Researcher: The target is an antibiotic biosynthesis monooxygenase from Robiginitomaculaceae, possibly one domain of it: MYCLSYRFTLYTPTPANEAQFIACWSGITEFFKESGGALGSRLHKGEDGAFYAYAQWPDKKTFEAADEIIPNEKFMRLRMAWAELCRPSEVLWAGDVSADLLKNAAKQGAAE

The starting binder is a nanobody, numbered sequentially rather than by an antibody scheme: QVQLQESGGGLVQPGGSLRLSCAASGFTLSRSIMSWVRQAPGEGREWVSTIDLYIGAAYYADSVKGRFTIARDNVKNTLYLLMDSLKSDDTAVYYCARQRQSFGVLAYWGQGTQVTVSS

Predicted complex (target, then binder):
């Protein structure tokens, strides 16, 4: 499983702009889950006021292949709105999972 | 494999013009988001311009707005930066880069072409 962490900094971090940013981030994330094989992501508002996401993909090849997906109109509108709200994203780190302690044996068995 | 190769840089006098080229291979330019970024000696990278070729929208940094034009030729699979009214503070290495579809990260970079504006 290939994972990335991002930092996002808004041009103007008002409550209204933060709400729009979260909506754009969510729609873009759902697009890659539905069309690109992404495994999901979690968005956090950091104590410094920036936003941080942790994203999971099956492998690096699947992550890179997402650059060739044909976007739909909804995704293009979200990307355009994103560019108005957020500075260029930063990748803080990327890599493969070496150990996974977010699930325990009881939860893994219940996840079916 | 994605490859980008810049050309067309050189020495030019203030007020002059240049056209930079970025030859793209390994992908279709018309289905991409492409940027020009520059780096002056001893400074960080500065965003110059972006074109979203899916919707045909172009964006410019305030420092170059009205002087620079981002363009493309889909037949040659080539991106351009048309630079007019050049100033000494435009002196930099100019890179073209392809934006990753996720979250605006610039993932693929060319090697750069030097632009020098000097009297």
């Amino acid at each position: 499983m290939y994972c990335l962490s991002y930092r996002f900094t808004l041009y103007t971090p008002t409550p209204a702009n933060e709400a729009q940013f979260i909506a754009c981030w969510s729609g873009i994330t759902e697009f890659f889950k539905e069309s690109g094989g992404a495994l999901g992501s979690r968005l956090h508002k950091g104590e410094d006021g920036a936003f941080y996401a942790y994203a999971q993909w099956p492998d690096k090849k699947t992550f890179e292949a997402a650059d060739e997906i044909i976007p739909n109109e909804k995704f293009m509108r979200l990307r355009m709105a994103w560019a108005e709200l957020c500075r260029p994203s930063e990748v803080l780190w990327a890599g493969d999972v070496s150990a996974d302690l977010l699930k325990n044996a009881a939860k893994q068995g219940a996840a079916e | 494999q994605v490859q980008l190769q810049e050309s067309g840089g050189g020495l030019v006098q203030p007020g002059g013009s240049l056209r930079l080229s970025c030859a793209a291979s390994g992908f279709t330019l018309s289905r991409s988001i492409m940027s020009w970024v520059r780096q002056a000696p001893g400074e960080g990278r500065e965003w110059v311009s972006t074109i979203d070729l899916y919707i045909g929208a172009a964006y410019y940094a305030d420092s170059v707005k009205g002087r620079f034009t981002i363009a493309r030729d889909n037949v040659k699979n080539t991106l351009y930066l048309l630079m007019d009214s050049l100033k000494s503070d435009d002196t930099a290495v100019y890179y073209c880069a392809r934006q990753r579809q996720s979250f605006g990260v610039l993932a693929y970079w060319g090697q750069g072409t030097q632009v020098t504006v000097s009297s």

What does the site look like?

Modeller: The structures and outcomes I describe are model predictions that no measurement has verified. The binder's CDR3 loop sets Phe103 in a hydrophobic pocket formed by target Tyr6, Phe8, Trp25, Ile28 and Trp82. Binder Arg98, Arg100, Gln101 and Tyr108 face an acidic stretch around target Asp67 and Glu68. CDR1 and CDR2 rest against target Ile70, Pro71, Met76, Arg79 and Met80.

Researcher: Call the best design so far the reference, beginning with this one. What does Y54I+Q101Y+F103G do?

Modeller: Computed binding goes down sharply. In the reference, binder Tyr54 lies against target Pro71 and Met76, Gln101 hydrogen-bonds to the target backbone around Asp67, and Phe103 fills the pocket. Glycine would leave that pocket empty, but the variant has no reliable pose, and the substitutions cannot be judged separately.

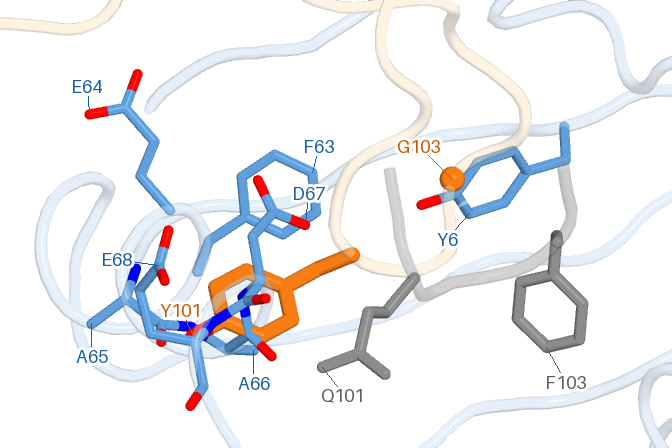
Q101Y+F103G overlaid on the reference pose, with old side chains gray, new ones orange and target residues, including Tyr6, Phe63 and Asp67, blue. Here and below, any dashes link polar atoms that lie close in one sampled model; the text goes by what most predictions agree on, which may be fewer bonds.

Researcher: What about R98W+Y108F in CDR3?

Modeller: It sends computed binding far down. Binder Arg98 forms a salt bridge with target Glu68, and the hydroxyl of binder Tyr108 bonds to target Asp67. The new placement is uncertain, though removing both charge and hydroxyl probably suits this acidic stretch poorly.

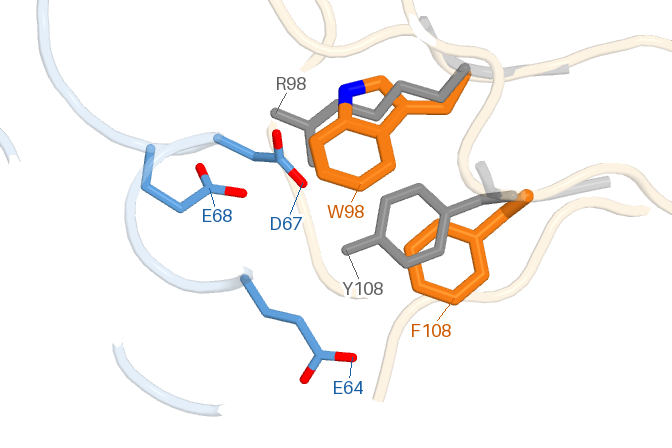
R98W+Y108F overlaid on the reference pose beside target Glu64, Asp67 and Glu68.

Researcher: And I33L+Q101Y+F103Y?

Modeller: Computed binding goes down. Binder Ile33, in CDR1, originally leans on target Arg79. With no dependable pose, I can only suggest that a bulky tyrosine cannot reproduce the hydrogen bonds of binder Gln101.

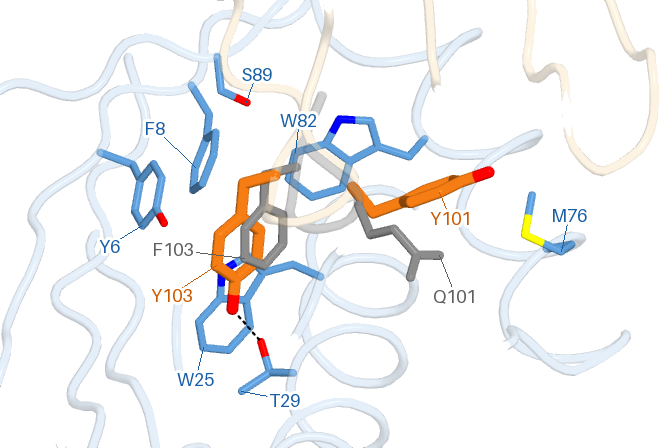
Q101Y+F103Y with target Tyr6, Trp25, Met76 and Trp82.

Researcher: How does R98E+R100H+Q101N fare?

Modeller: Computed binding drops steeply. The binder arginines being replaced pair with target Glu68 and Asp67. Glutamate would bring a like charge, and histidine is mostly neutral, so lost charge pairing is a plausible cause, although the new contacts are unresolved.

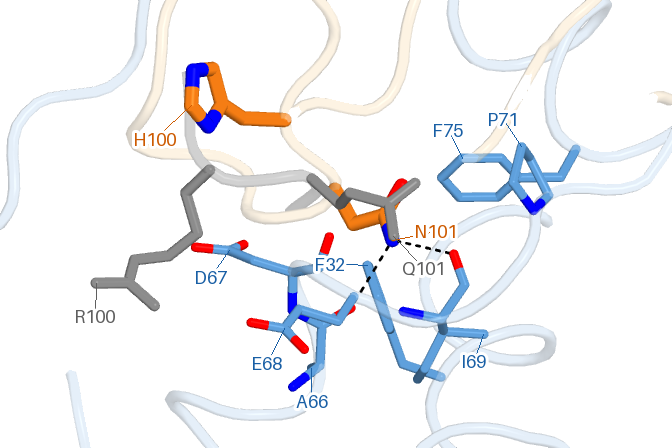
R100H+Q101N near target Phe32, Asp67 and Glu68.

Researcher: What happens with R31L+Y54Q, in CDR1 and CDR2?

Modeller: Computed binding goes a long way down. Binder Arg31 rests on target Ile70, next to where Tyr54 covers target Pro71 and Met76. That packing may be disturbed, but there is no trustworthy pose to show it.

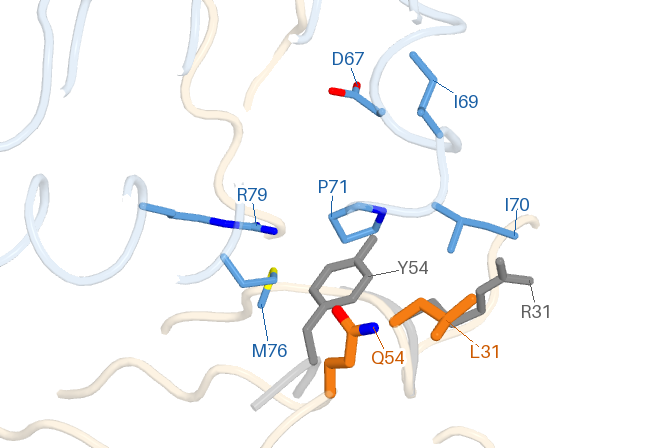
R31L+Y54Q overlaid on the reference pose near target Ile70, Pro71 and Met76.

Researcher: And Y54N+R100L?

Modeller: Again computed binding falls heavily. Binder Arg100 lies along target Phe63 and pairs with Asp67. Leucine could offer packing but no charge, while asparagine gives up the binder's Tyr54 ring. Where this variant sits is unclear.

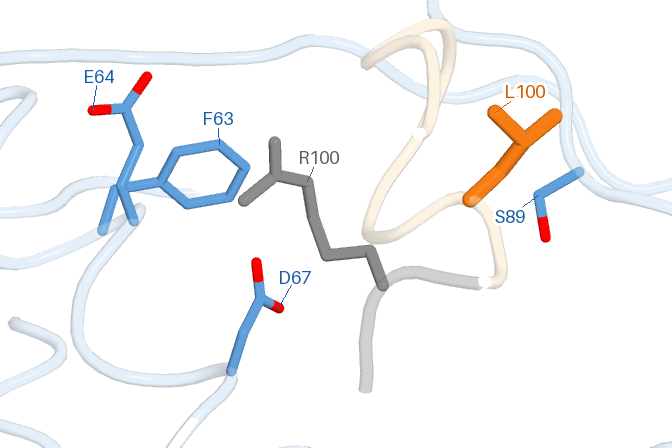
R100L overlaid on the reference pose beside target Phe63 and Asp67.

Researcher: What does the trial of Y59F+F103Y show?

Modeller: Computed binding is essentially unchanged, so the reference stays. Binder Tyr59 only grazes target Met80, and Phe59 makes no lasting contact. Binder Tyr103 keeps the pocket contacts, adding a hydrogen bond to target Thr29 and a backbone bond to Trp82. The pocket seems to accept either ring, perhaps because the new bonding just repays the cost of burying a hydroxyl.

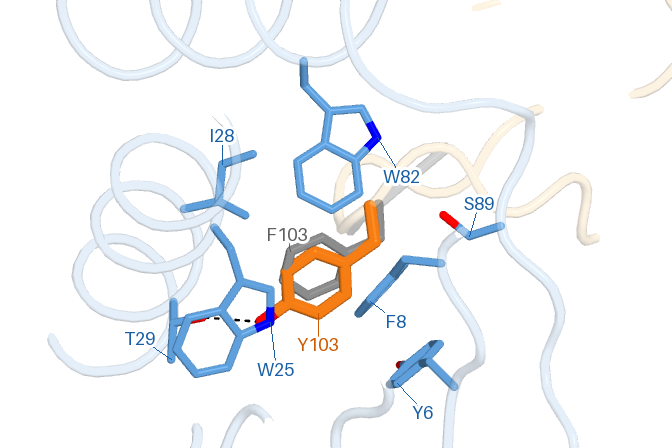
F103Y among target Phe8, Trp25, Thr29 and Trp82.

Researcher: What about Y54A+R100N?

Modeller: That takes computed binding far down, without a settled pose. Both binder side chains shrink, presumably giving up packing on target Pro71 and Met76 along with the salt bridge to Asp67.

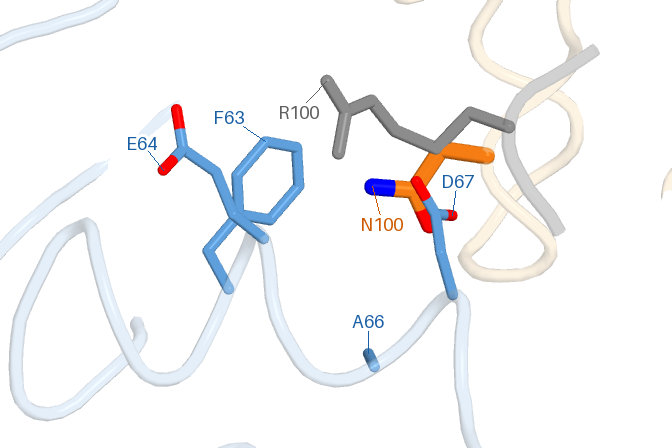
R100N with target Phe63, Glu64 and Asp67.

Researcher: And I33R+Y54R+F103M?

Modeller: Computed binding goes down. Binder Arg33 would put a positive charge where isoleucine meets target Arg79, and methionine may fill the aromatic pocket less well than a ring. Both ideas are tentative, since the variant cannot be placed reliably.

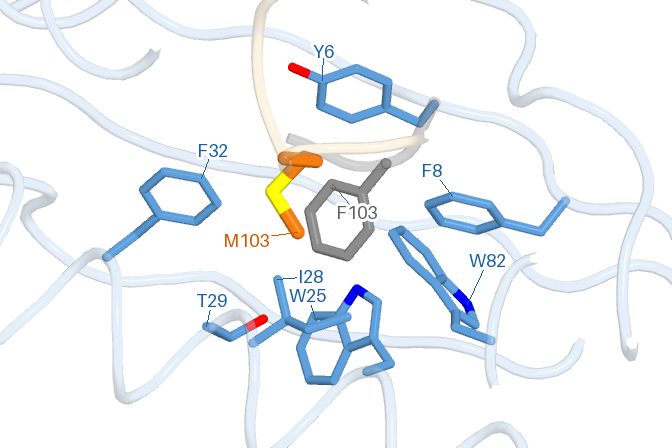
F103M with target Tyr6, Phe8, Trp25 and Trp82.

Researcher: How does I55Y+Q99E do?

Modeller: Computed binding goes up greatly, and this becomes the reference. Binder Gln99 has no stable partner, whereas Glu99 forms a salt bridge with target Arg79. Binder Ile55 touches target Met76 and Met80, while Tyr55 lies on target Ile70 and Pro71 and bonds to the Pro71 backbone.

The pose also shifts. The backbones of binder framework residues Gly44 and Arg45 now bond to target Arg87, while binder Tyr54 leaves target Met76 and binder Arg98 loses its bond to the target's Asp67 backbone. Either substitution, or both, could drive the gain.

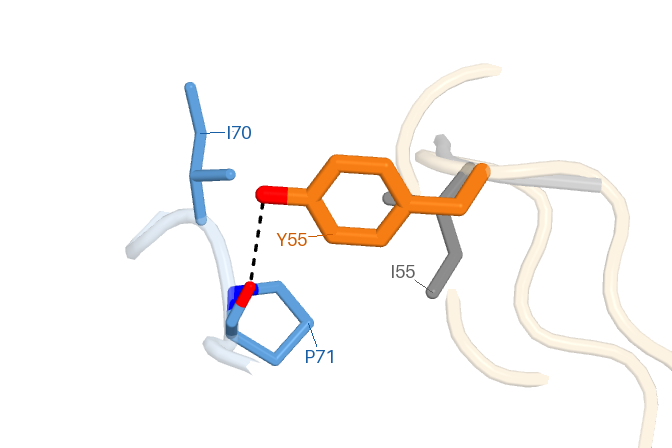
I55Y beside target Ile70 and Pro71, with the earlier binder overlaid on the variant's pose.

Researcher: From that reference, what does Y55I+F103G do?

Modeller: Computed binding goes down sharply, and no clear pose emerges. The binder loses the tyrosine that meets target Ile70 and Pro71, and the ring that fills the pocket. Keeping binder Glu99 apparently cannot compensate.

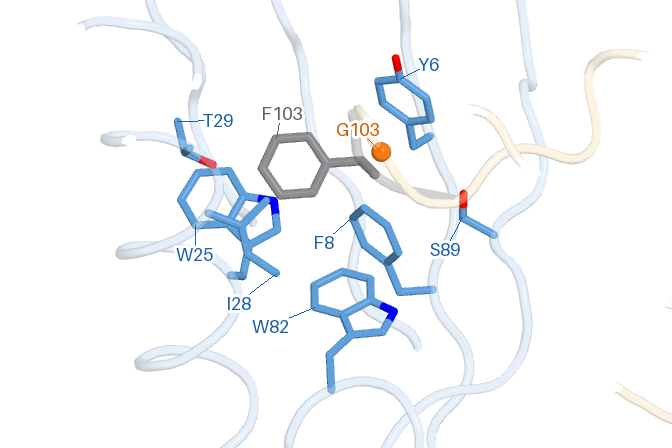
F103G with target Phe8, Trp25, Ile28 and Trp82.

Researcher: And Y54L+Y55W?

Modeller: This pair brings computed binding down. Binder Leu54 loses the contact with target Pro71, and Trp55 moves to target Met76, Arg77 and Met80. The pose shifts and the framework bonds to target Arg87 disappear, suggesting that these CDR2 residues influence how the whole nanobody sits.

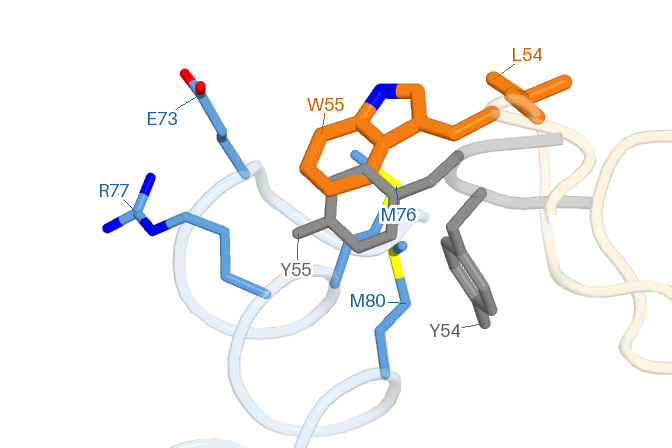
Y54L+Y55W near target Met76, Arg77 and Met80, with the earlier binder overlaid on the variant's pose.

Researcher: What comes of R98Y+R100G+G104N?

Modeller: Computed binding declines. Binder Tyr98 and Gly100 only brush the target, so the salt bridges to its Glu68 and Asp67 are gone. Binder Asn104 reaches target Tyr6, where glycine merely skims target Ser89, but that packing probably cannot offset the lost charge pairs.

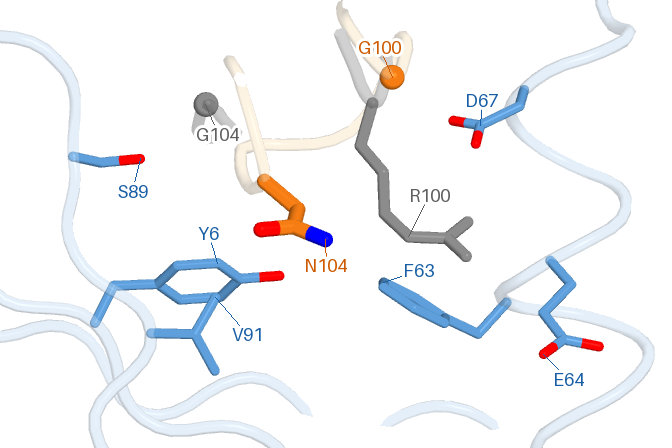
R100G+G104N with target Tyr6, Phe63, Asp67 and Ser89.

Researcher: What about Y54E+Q101N?

Modeller: Computed binding goes down here too. Binder Asn101 keeps much the same contacts as glutamine, even adding a bond to the target's Ala66 backbone. Binder Glu54 gives up the packing on target Pro71, and neighbouring Tyr55 loses its hydrogen bond. This points toward position 54, where a negative charge near the acidic stretch may be unwelcome, though the trial does not isolate it.

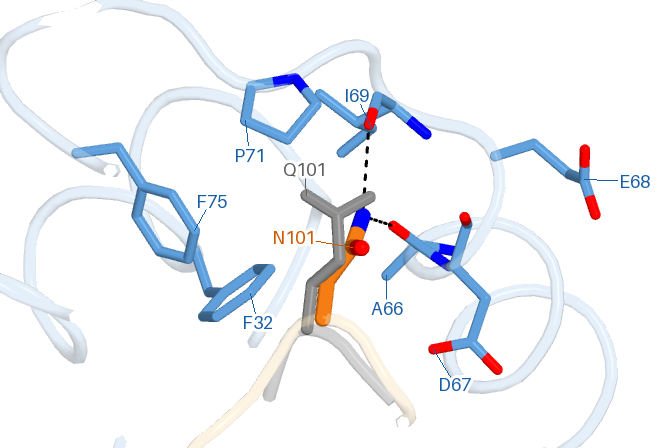
Q101N with target Phe32, Ala66, Asp67 and Ile69.

Researcher: And Y54I+Y59H?

Modeller: There is a large fall in computed binding. Binder Ile54 leaves target Pro71 and scarcely reaches Met76. Binder Tyr59, which in this reference lies on target Met76 and Met80, becomes a histidine that meets target Tyr11 and bonds to Glu84. Packing on target Ile70 and Phe32 is also reduced, so the new polar contact seems a poor exchange.

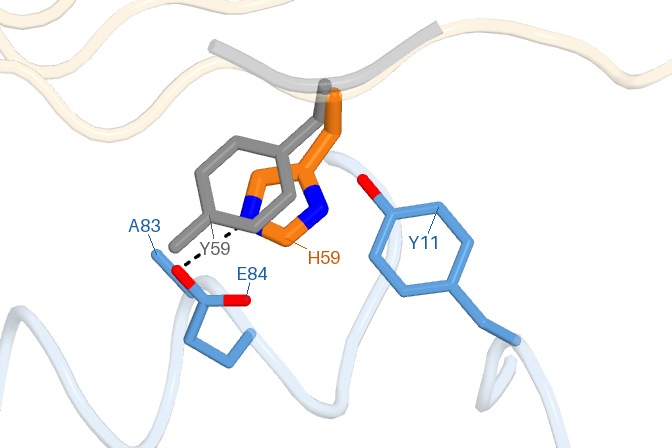
Y59H near target Tyr11, Ala83 and Glu84, with the earlier binder overlaid on the variant's pose.

Researcher: How does I33E+R98T+F103L fare?

Modeller: Computed binding goes far down, leaving the pose undetermined. Binder Ile33 hardly contacts the target in this reference. Likelier causes are the removal of binder Arg98's salt bridge to target Glu68 and the smaller, nonaromatic leucine in the pocket.

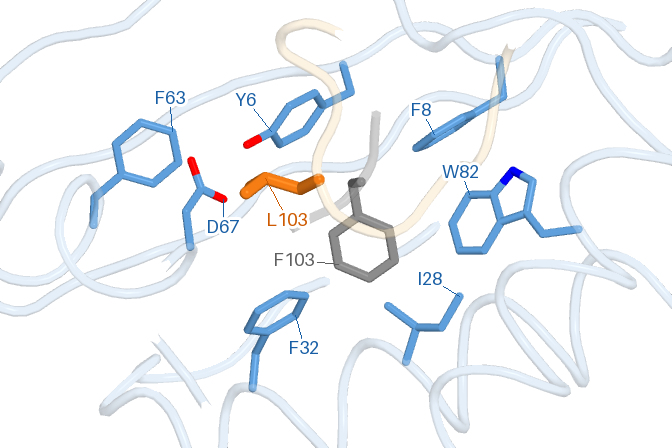
F103L with target Tyr6, Phe8, Ile28 and Trp82.

Researcher: What happens with Y54R+S102V+G104L?

Modeller: Computed binding goes up strongly, making this the reference. Binder Arg54 trades packing on target Pro71 for hydrogen bonds to the backbone of target Asp67, Glu68 and Ile69, whose carbonyls suit arginine's donors. Binder Val102 keeps serine's contact with target Phe32 and adds Trp57 and Phe63. Binder Leu104 lies against target Arg79, Trp82 and Ala83, where glycine offers no side chain.

Fuller hydrophobic packing and backbone bonding probably contribute, but their shares are unknown. Y54R also appears in an earlier losing trial, so its surroundings may matter.

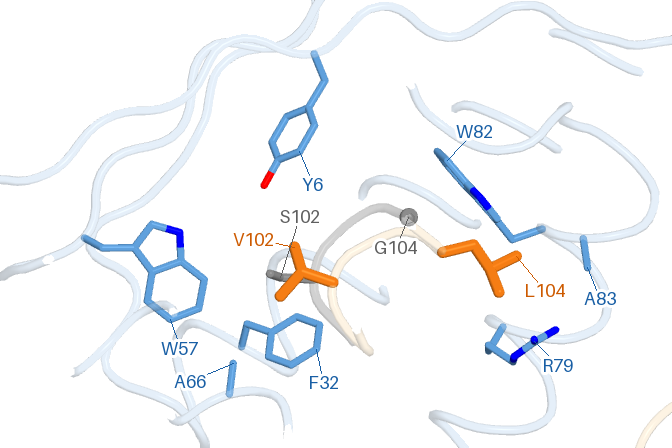
S102V+G104L among target Phe32, Trp57, Arg79, Trp82 and Ala83.

Researcher: And G56D+F103G+V105T?

Modeller: Computed binding goes down. Binder position 56 has no steady partner either way, and Thr105 keeps valine's contacts with target Tyr6 and Val91 while adding Ser89. Binder Gly103 retains its backbone bond to target Ser89 but loses all pocket packing, and binder Gln101 loses contacts as well. The emptied pocket is the likeliest explanation.

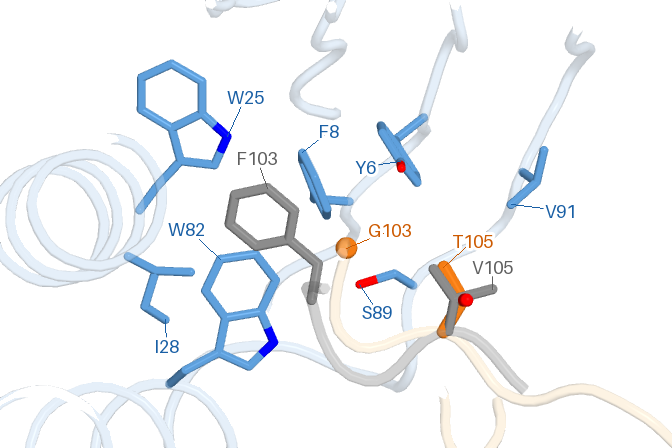
F103G+V105T with target Tyr6, Trp25, Trp82, Ser89 and Val91.

Researcher: Which design is best overall?

Modeller: The one carrying Y54R+I55Y+Q99E+S102V+G104L. Its computed binding is far above the start, and its interface is predicted with confidence: QVQLQESGGGLVQPGGSLRLSCAASGFTLSRSIMSWVRQAPGEGREWVSTIDLRYGAAYYADSVKGRFTIARDNVKNTLYLLMDSLKSDDTAVYYCARERQVFLVLAYWGQGTQVTVSS

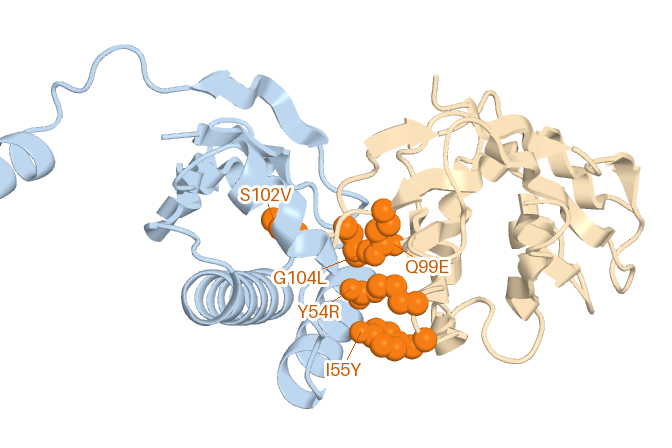
The whole final complex, with the target pale blue, the binder pale orange and side chains that differ from the start as orange spheres.

Researcher: What does this target want from a binder?

Modeller: The predictions favor a hydrophobic CDR3 tip, with phenylalanine or tyrosine at binder position 103, flanked by Val102 and Leu104. Around it they favor matched charges: binder Arg100 against target Asp67, and binder Glu99 against target Arg79. Binder Gln101 and Arg54 supply donors to the target backbone around Asp67, while binder Tyr59 covers target Met76 and Met80 and the framework meets target Arg87.

Binder Tyr55 and Arg98 are not prominent in the final interface, but every trial replacing them lowers computed binding. The predictions argue against emptying the pocket, removing the CDR3 arginines, or putting small, aliphatic or acidic residues at binder position 54. Because every trial combines substitutions, each of these preferences remains an inference.